Target, an HTH LytTR-type domain-containing protein from Clostridia: MCKEKVSDIIYFERTGRKIVMYSRSSEAIAIYGSLAEIYNLLYDEGFEYINKSVVVNFYQVTNIKNNCVKFADGNYIEISRSRRTFIMDKFFDVVK

Starting antibody Fv, numbered sequentially along each chain: VH: QVQLQQSGPELVKPGVSVKISCKASGYTFTGYYTYWVKQRPGQGLEWIGWIRPYNGYTKYNEKFKGKATLTADTSSSTASMQLSSLTSEDSAVYFCARRLLSSLHYWGQGTSVTVSS VL: DIVLTQSPASLAVSLGQRATISCRASESLIILFFSLLNWYQQKPGQPPKLLIYRASNLASGIPARFSGSGSRTDFTLTINPVEADDVATYYCQQTFSEYYTFGSGTKLEIK

Folding the sequences together gives this model.
């Protein structure tokens, strides 16, 4: 039985009309739904918007540099300016 | 350990306001929404709304708009609900709760409000 | 608002037997892989206590004789075997909508 674990999810990204889920344990999956619904589902499990189009699992973020969240594979995503302070606070809370 | 400690019971006259507090401990208060639930005998459980303490944003069940006002004080890790213009229909037990895994995982002990005639 | 129709309103079950409580949602509760239907137990004078989250996941510290099943709109809480400590009222709840709603409750008694 193939099961997706929440802890393996890296981020969700809106791409056109679809949401793409990126996971460290499987290939990316296109899903139906709104990003807001996904955020409402997962916000209390370390997930947060970093911009209008991306919700990130902060337990998968390795560092924040140059206004970007970075992941273990070297990928990075830009943080929107209005969220910068909140995202820094969120990351430091998670790494404790 | 996560704890939500609510203020004590209230016996009040109709038409006044009451403020119920919910003090959080054992978690980062600003990192989670605080939810409020009403329970009258015979009606079961009703969701009132939530507050996001980080920014003070709120969401209300339409039924409680104008009745309930949610606030949060991040310096004391305390969420509060004010109930205005009390009537006998507001006599109930009120709970605060914290969500986890898409469920109301942690609950305060409840605050009884009794509106006398 | 999403209406949760819970049945029966009350249930009497002998010790050691199976209790089955139903909850039907007025619309599908699925987001991603999850059915967002929760079950709570409440005893008099106490807050609700989470039993089952996301339709079928047993909450921490809850005995395995509690189980949840169902998907989309039709959900079941099963208590097997029923013990004396299970005398309580049981509520389903959805968190699919931003406007949370609860079922009307099922009171379980031992006959």

The site centred on the target's E37–L42 helix and the following Y43–E45 loop. Heavy-chain loops surrounded Y43 and D44 and reached helical F86, D89 and D93, while light-chain CDR-L1 covered a hydrophobic patch including V6, F12, M21 and L41. Residues without a chain label belong to the target. All structures and binding outcomes were computed from models, not measured. Each design was made from, and compared with, the best so far, called the parent.

## Design 1

Heavy-chain Y32→F/Y35→F/L100→A/L101→D changed residues that, respectively, packed on D44, hydrogen-bonded to Y43 and, for both leucines, bonded to D44 through their backbones. The predicted effect was strongly negative. No reliable pose emerged; a lost hydroxyl and a new carboxylate near D44 and E45 were possible causes.

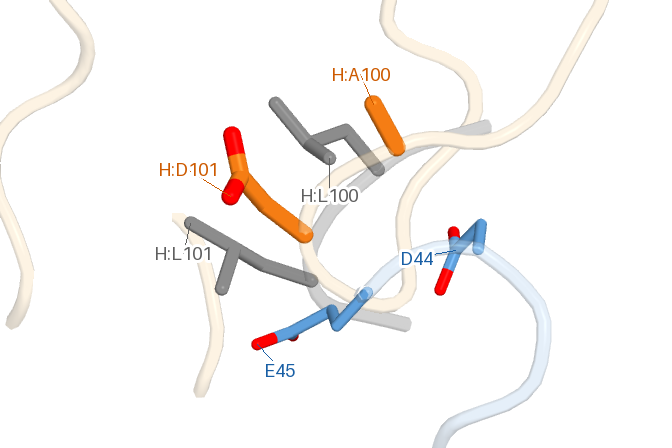
Heavy-chain L100→A/L101→D beside D44 and E45, with old side chains gray, new ones orange and target residues blue. Here and below, any dashes link polar atoms that lie close in one sampled model; some don't hold up in repeat predictions, and the text doesn't count them.

## Design 2

Heavy-chain R99→S/L100→Y/L101→R was combined with light-chain R54→N. The original arginines formed salt bridges with D44 and E45, respectively, and the leucines contacted D44. The design was predicted to bind far more weakly and could not be placed confidently, perhaps because both salt bridges were removed.

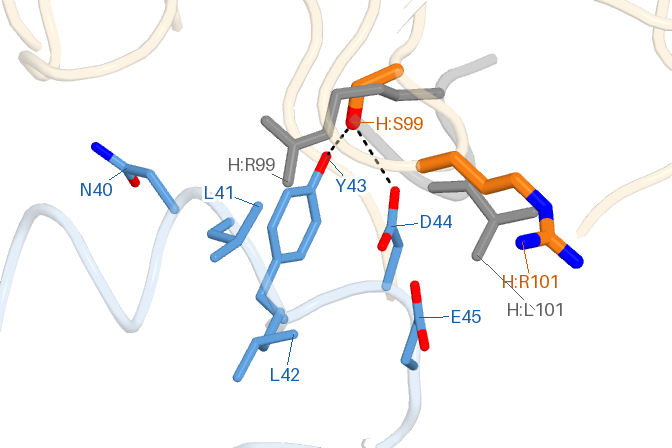
Heavy-chain R99→S/L101→R beside target residues N40 to E45.

## Design 3

Heavy-chain T30→R replaced a CDR-H1 residue with no consistent target contact. The modelled interface improved, and this design became the parent. The arginine formed salt bridges with D89 and D93, its length and charge apparently suiting that acidic helix face. Heavy-chain Y33 also gained a hydrogen bond to Y39.

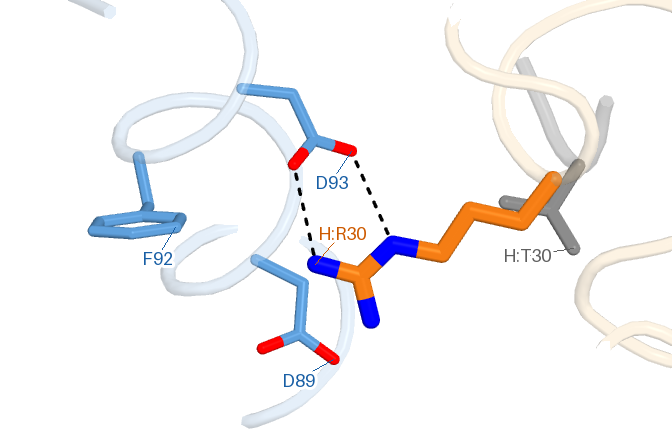
Heavy-chain T30→R with D89, F92 and D93.

## Design 4

Heavy-chain Y54→H altered a CDR-H2 tyrosine that packed on F86 and D89 and hydrogen-bonded to the latter. This was expected to reduce affinity sharply. Histidine retained only F86, and heavy-chain Y33 lost its bond to Y39. The shorter side chain probably could not reach D89, on which this parent seemed to rely.

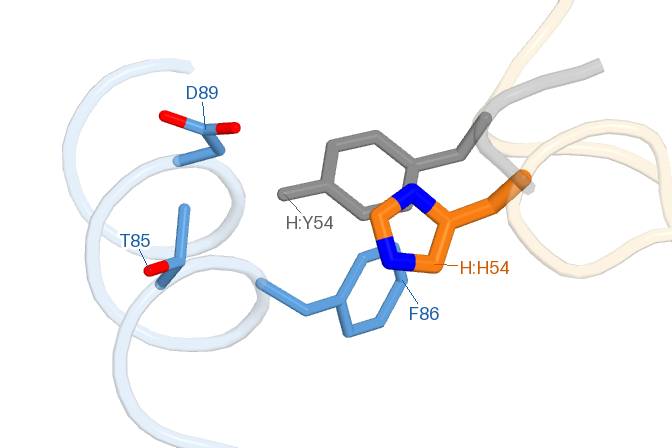
Heavy-chain Y54→H with T85, F86 and D89.

## Design 5

Heavy-chain Y54→H/R99→K/L100→S changed the tyrosine at F86 and D89 together with two CDR-H3 residues contacting D44. The combination was predicted to be very harmful. Without a dependable pose, the cause remained unresolved, although the histidine had been costly alone.

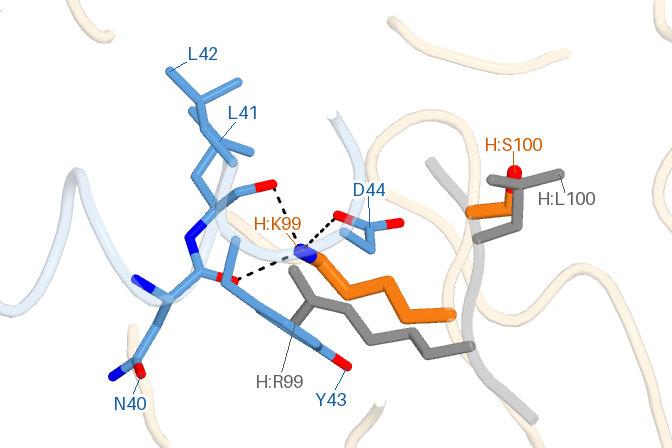
Heavy-chain R99→K/L100→S beside target residues N40 to D44.

## Design 6

Heavy-chain Y33→K/L100→Y accompanied light-chain F96→Y/Y100→R. The original heavy-chain pair touched Y39, Y43 and D44; the light-chain pair made a backbone hydrogen bond and a marginal contact with N40. The modelled interface deteriorated severely, leaving no credible pose. Losing the ring against Y43 may have contributed.

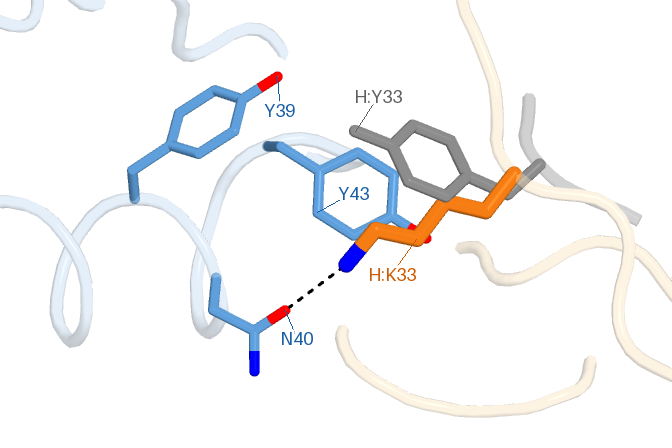
Heavy-chain Y33→K with Y39, N40 and Y43.

## Design 7

Heavy-chain R99→K exchanged an arginine that bonded to the N40 and L41 backbones, packed on Y43 and paired with D44. Much weaker binding was predicted. Lysine kept the N40 and Y43 contacts but lost the L41 bond and the salt bridge. In this setting, one amino group apparently could not span the partners of the broader guanidinium.

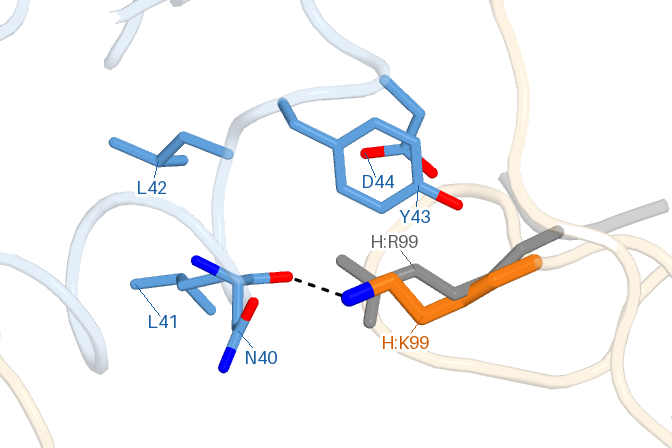
Heavy-chain R99→K beside target residues N40 to D44.

## Design 8

Heavy-chain Y33→F removed the hydroxyl from a residue that hydrogen-bonded to Y39 and packed on Y43. The predicted effect was negative. The ring stayed on Y43, so the missing Y39 bond probably accounted for the cost in this parent.

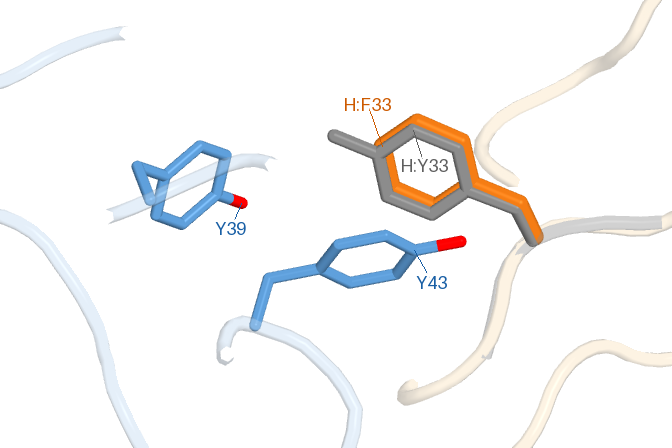
Heavy-chain Y33→F with Y39 and Y43.

## Design 9

Heavy-chain R99→K/L101→R, at residues contacting N40, L41 and Y43–E45, was joined by light-chain F34→L, whose ring lay on V6 and L41. These mutations were expected to reduce affinity. This time lysine preserved both backbone bonds and the D44 salt bridge, while the new arginine formed no salt bridge with E45. Light-chain L34 lost L41, and heavy-chain Y33 traded Y39 for N40; either might have contributed.

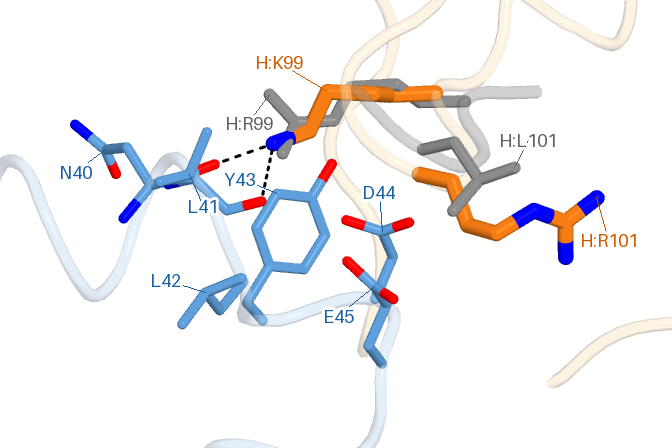
Heavy-chain R99→K/L101→R beside target residues N40 to E45.

## Design 10

Heavy-chain Y33→F/Y54→H changed the tyrosines bonded to Y39 and D89, and light-chain S35→N changed a residue without a stable contact. The predicted effect was negative and large. No reliable pose was found, consistent with the separate costs of the two heavy-chain mutations.

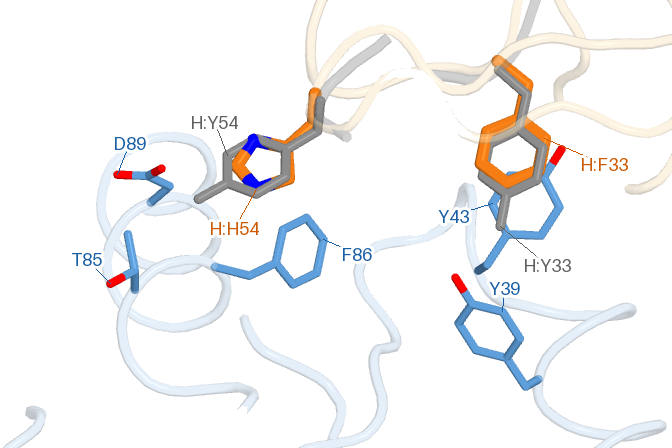
Heavy-chain Y33→F/Y54→H with Y39, Y43, F86 and D89.

## Design 11

Light-chain I31→P replaced a CDR-L1 residue packed against E37 and L41. It was predicted to be highly harmful, and the complex could not be modelled confidently. Proline's constrained backbone may have distorted the loop covering the hydrophobic patch.

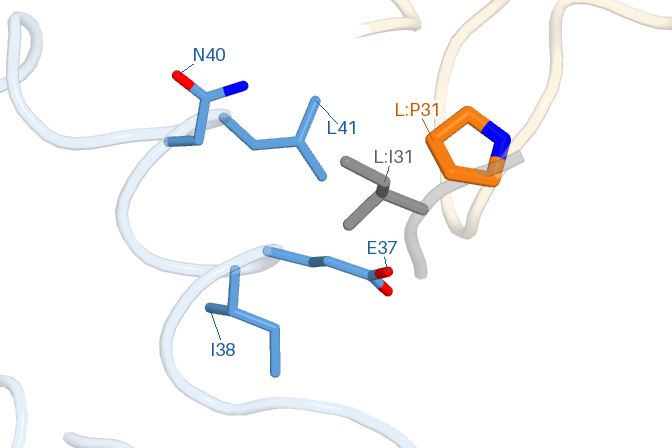
Light-chain I31→P with E37, I38, N40 and L41.

## Design 12

Heavy-chain R99→Y substituted an aromatic ring for the cation contacting N40, L41, Y43 and D44. The modelled interface deteriorated greatly. The pose shifted, the tyrosine engaged only Y43, and heavy-chain R30 lost D89. A bulky neutral ring probably could not satisfy the backbone carbonyls and carboxylate there.

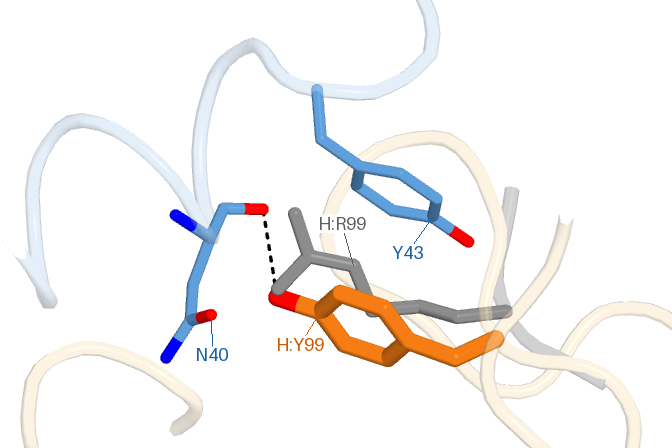
Heavy-chain R99→Y with N40 and Y43, the old binder superposed on the new pose.

## Design 13

Heavy-chain G31→F/R99→K was paired with light-chain I31→K. The glycine had no steady contact, the arginine held N40, L41, Y43 and D44, and the isoleucine packed on E37 and L41. Tighter binding was predicted, making this the new parent.

The phenylalanine packed on F86, D89, K90 and D93. Light-chain K31 added a salt bridge with E37, and heavy-chain K99 kept the arginine's contacts. Heavy-chain Y33 again switched from Y39 to N40, and heavy-chain R30 lost its D93 salt bridge. The added packing and charge pairing plausibly explained the gain, but neither was tested alone.

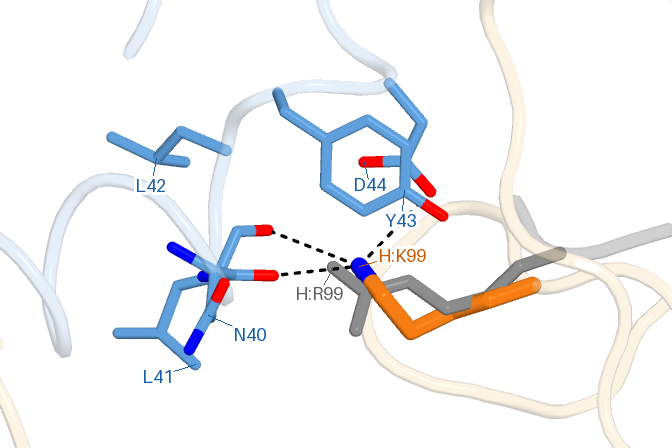
Heavy-chain R99→K beside target residues N40 to D44.

## Design 14

The mutations were heavy-chain Y33→F/R52→Q/Y54→H/L100→S. In order, the old residues contacted N40 and Y43, engaged Y39 and E48, packed on F86, and touched D44. The set was expected to enhance affinity and was carried forward.

Phenylalanine packed on Y39, N40 and Y43, histidine kept F86, and serine kept the backbone bond to D44. Glutamine only grazed Y39, and the E48 salt bridge disappeared. This parent already lacked the tyrosine bonds to Y39 and D89, which may explain why two previously costly mutations were tolerated. The contacts did not clearly account for the gain.

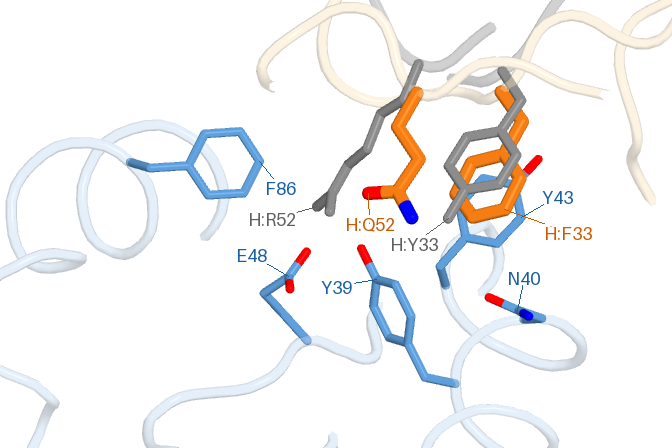
Heavy-chain Y33→F/R52→Q with Y39, N40, Y43, E48 and F86.

## Design 15

Light-chain L36→V shortened a side chain resting on L41. It was predicted to be harmless but brought no gain, so the parent was retained. Valine still reached L41, suggesting that either aliphatic residue sufficed.

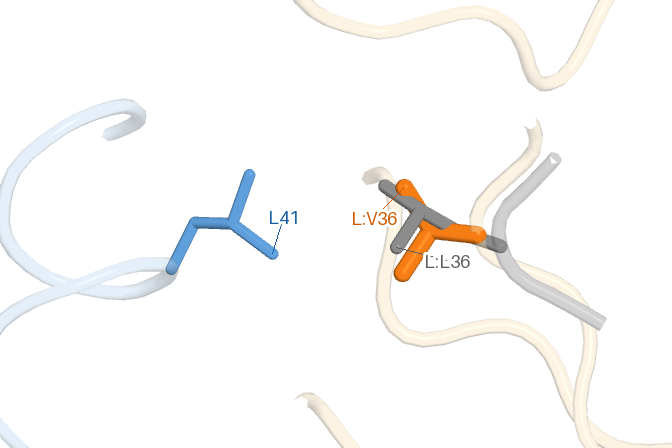
Light-chain L36→V with L41.

## Design 16

Heavy-chain F31→P/Y35→L/S102→G was combined with light-chain N57→G. The phenylalanine covered F86, D89, K90 and D93, the tyrosine bonded to Y43, the serine skimmed L41 and E45, and the asparagine had no lasting contact. Binding was predicted to be far weaker, with no trustworthy pose. Removing two interface rings was a likely cause.

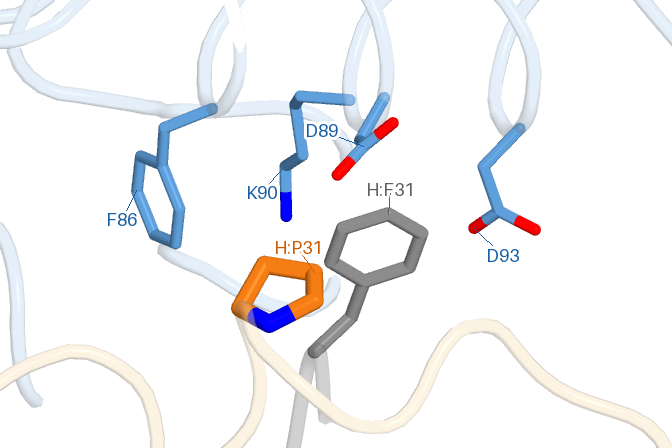
Heavy-chain F31→P with F86, D89, K90 and D93.

## Design 17

Heavy-chain F31→Y/F33→M and light-chain F33→S replaced rings lying, respectively, on the F86–D93 helix face, on Y39, N40 and Y43, and on K5 and M21. The modelled interface deteriorated substantially. Tyrosine added hydrogen bonds to D93 and the D89 backbone, but methionine lost N40 and serine barely reached the target's N-terminus. Heavy-chain T28 and S100 also lost their hydrogen bonds. These losses probably outweighed the new bonds.

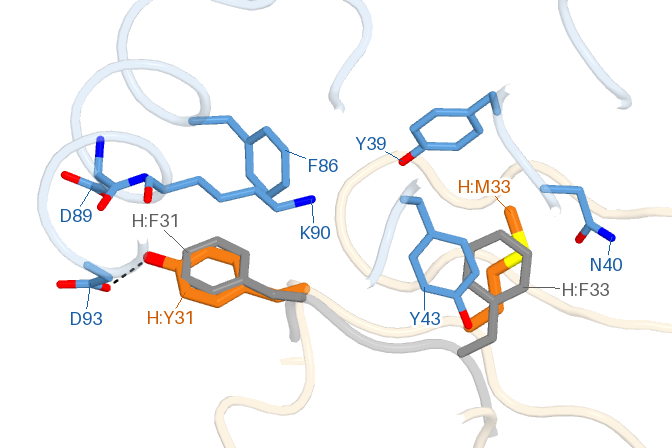
Heavy-chain F31→Y/F33→M with Y39, N40, Y43, F86, D89, K90 and D93.

## Design 18

Heavy-chain T28→N changed a residue hydrogen-bonded to D93. The predicted effect was neutral, and the parent was kept. Asparagine packed on D93 without the bond, suggesting that this peripheral interaction mattered little.

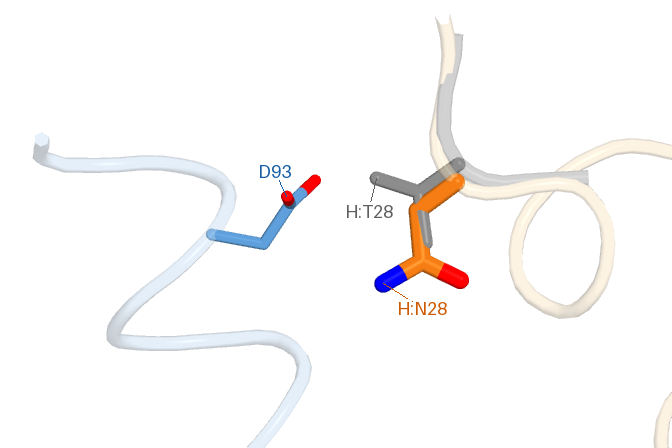
Heavy-chain T28→N with D93.

## Final design and target preferences

Design 14 was best overall, with a confidently modelled interface and much tighter predicted binding than the starting antibody. It carried heavy-chain T30→R/G31→F/Y33→F/R52→Q/Y54→H/R99→K/L100→S and light-chain I31→K.

Final sequence: VH: QVQLQQSGPELVKPGVSVKISCKASGYTFRFYFTYWVKQRPGQGLEWIGWIQPHNGYTKYNEKFKGKATLTADTSSSTASMQLSSLTSEDSAVYFCARKSLSSLHYWGQGTSVTVSS VL: DIVLTQSPASLAVSLGQRATISCRASESLIKLFFSLLNWYQQKPGQPPKLLIYRASNLASGIPARFSGSGSRTDFTLTINPVEADDVATYYCQQTFSEYYTFGSGTKLEIK

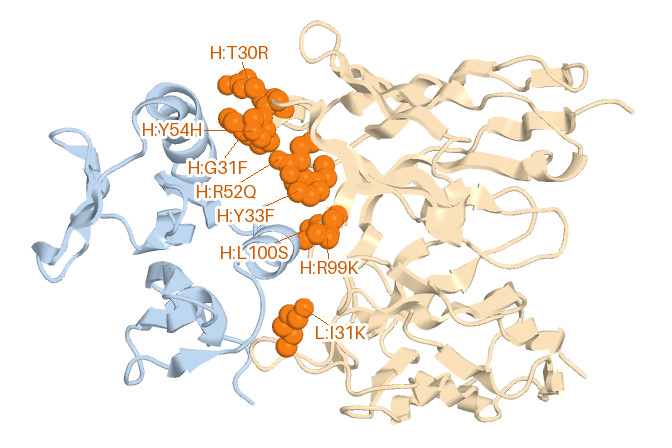
The final complex, with the target pale blue, the binder pale orange and mutated side chains as orange spheres.

The predictions favored cations facing the target's acidic residues: heavy-chain 30 at D89, heavy-chain 99 at D44, light-chain 31 at E37 and light-chain 54 at E45. Only the first was isolated as a gain. Heavy-chain 99 also needed to bond to the N40 and L41 backbones, which lysine managed only in some backgrounds.

The favored packing came from aromatic rings at heavy-chain 31 against F86–D93 and heavy-chain 33 against Y39 and Y43, with heavy-chain Y35 bonded to Y43. Hydrophobic light-chain residues 32–34 and 36 covered the patch around V6, F12, M21 and L41. Heavy-chain 28 and light-chain 36 tolerated conservative changes.

The predictions argued against proline at light-chain 31, tyrosine at heavy-chain 99, and combinations that stripped interface rings or cations. They also disfavored replacing the tyrosines at heavy-chain 33 and 54 while these still bonded to Y39 and D89, so a mutation's value depended on its parent.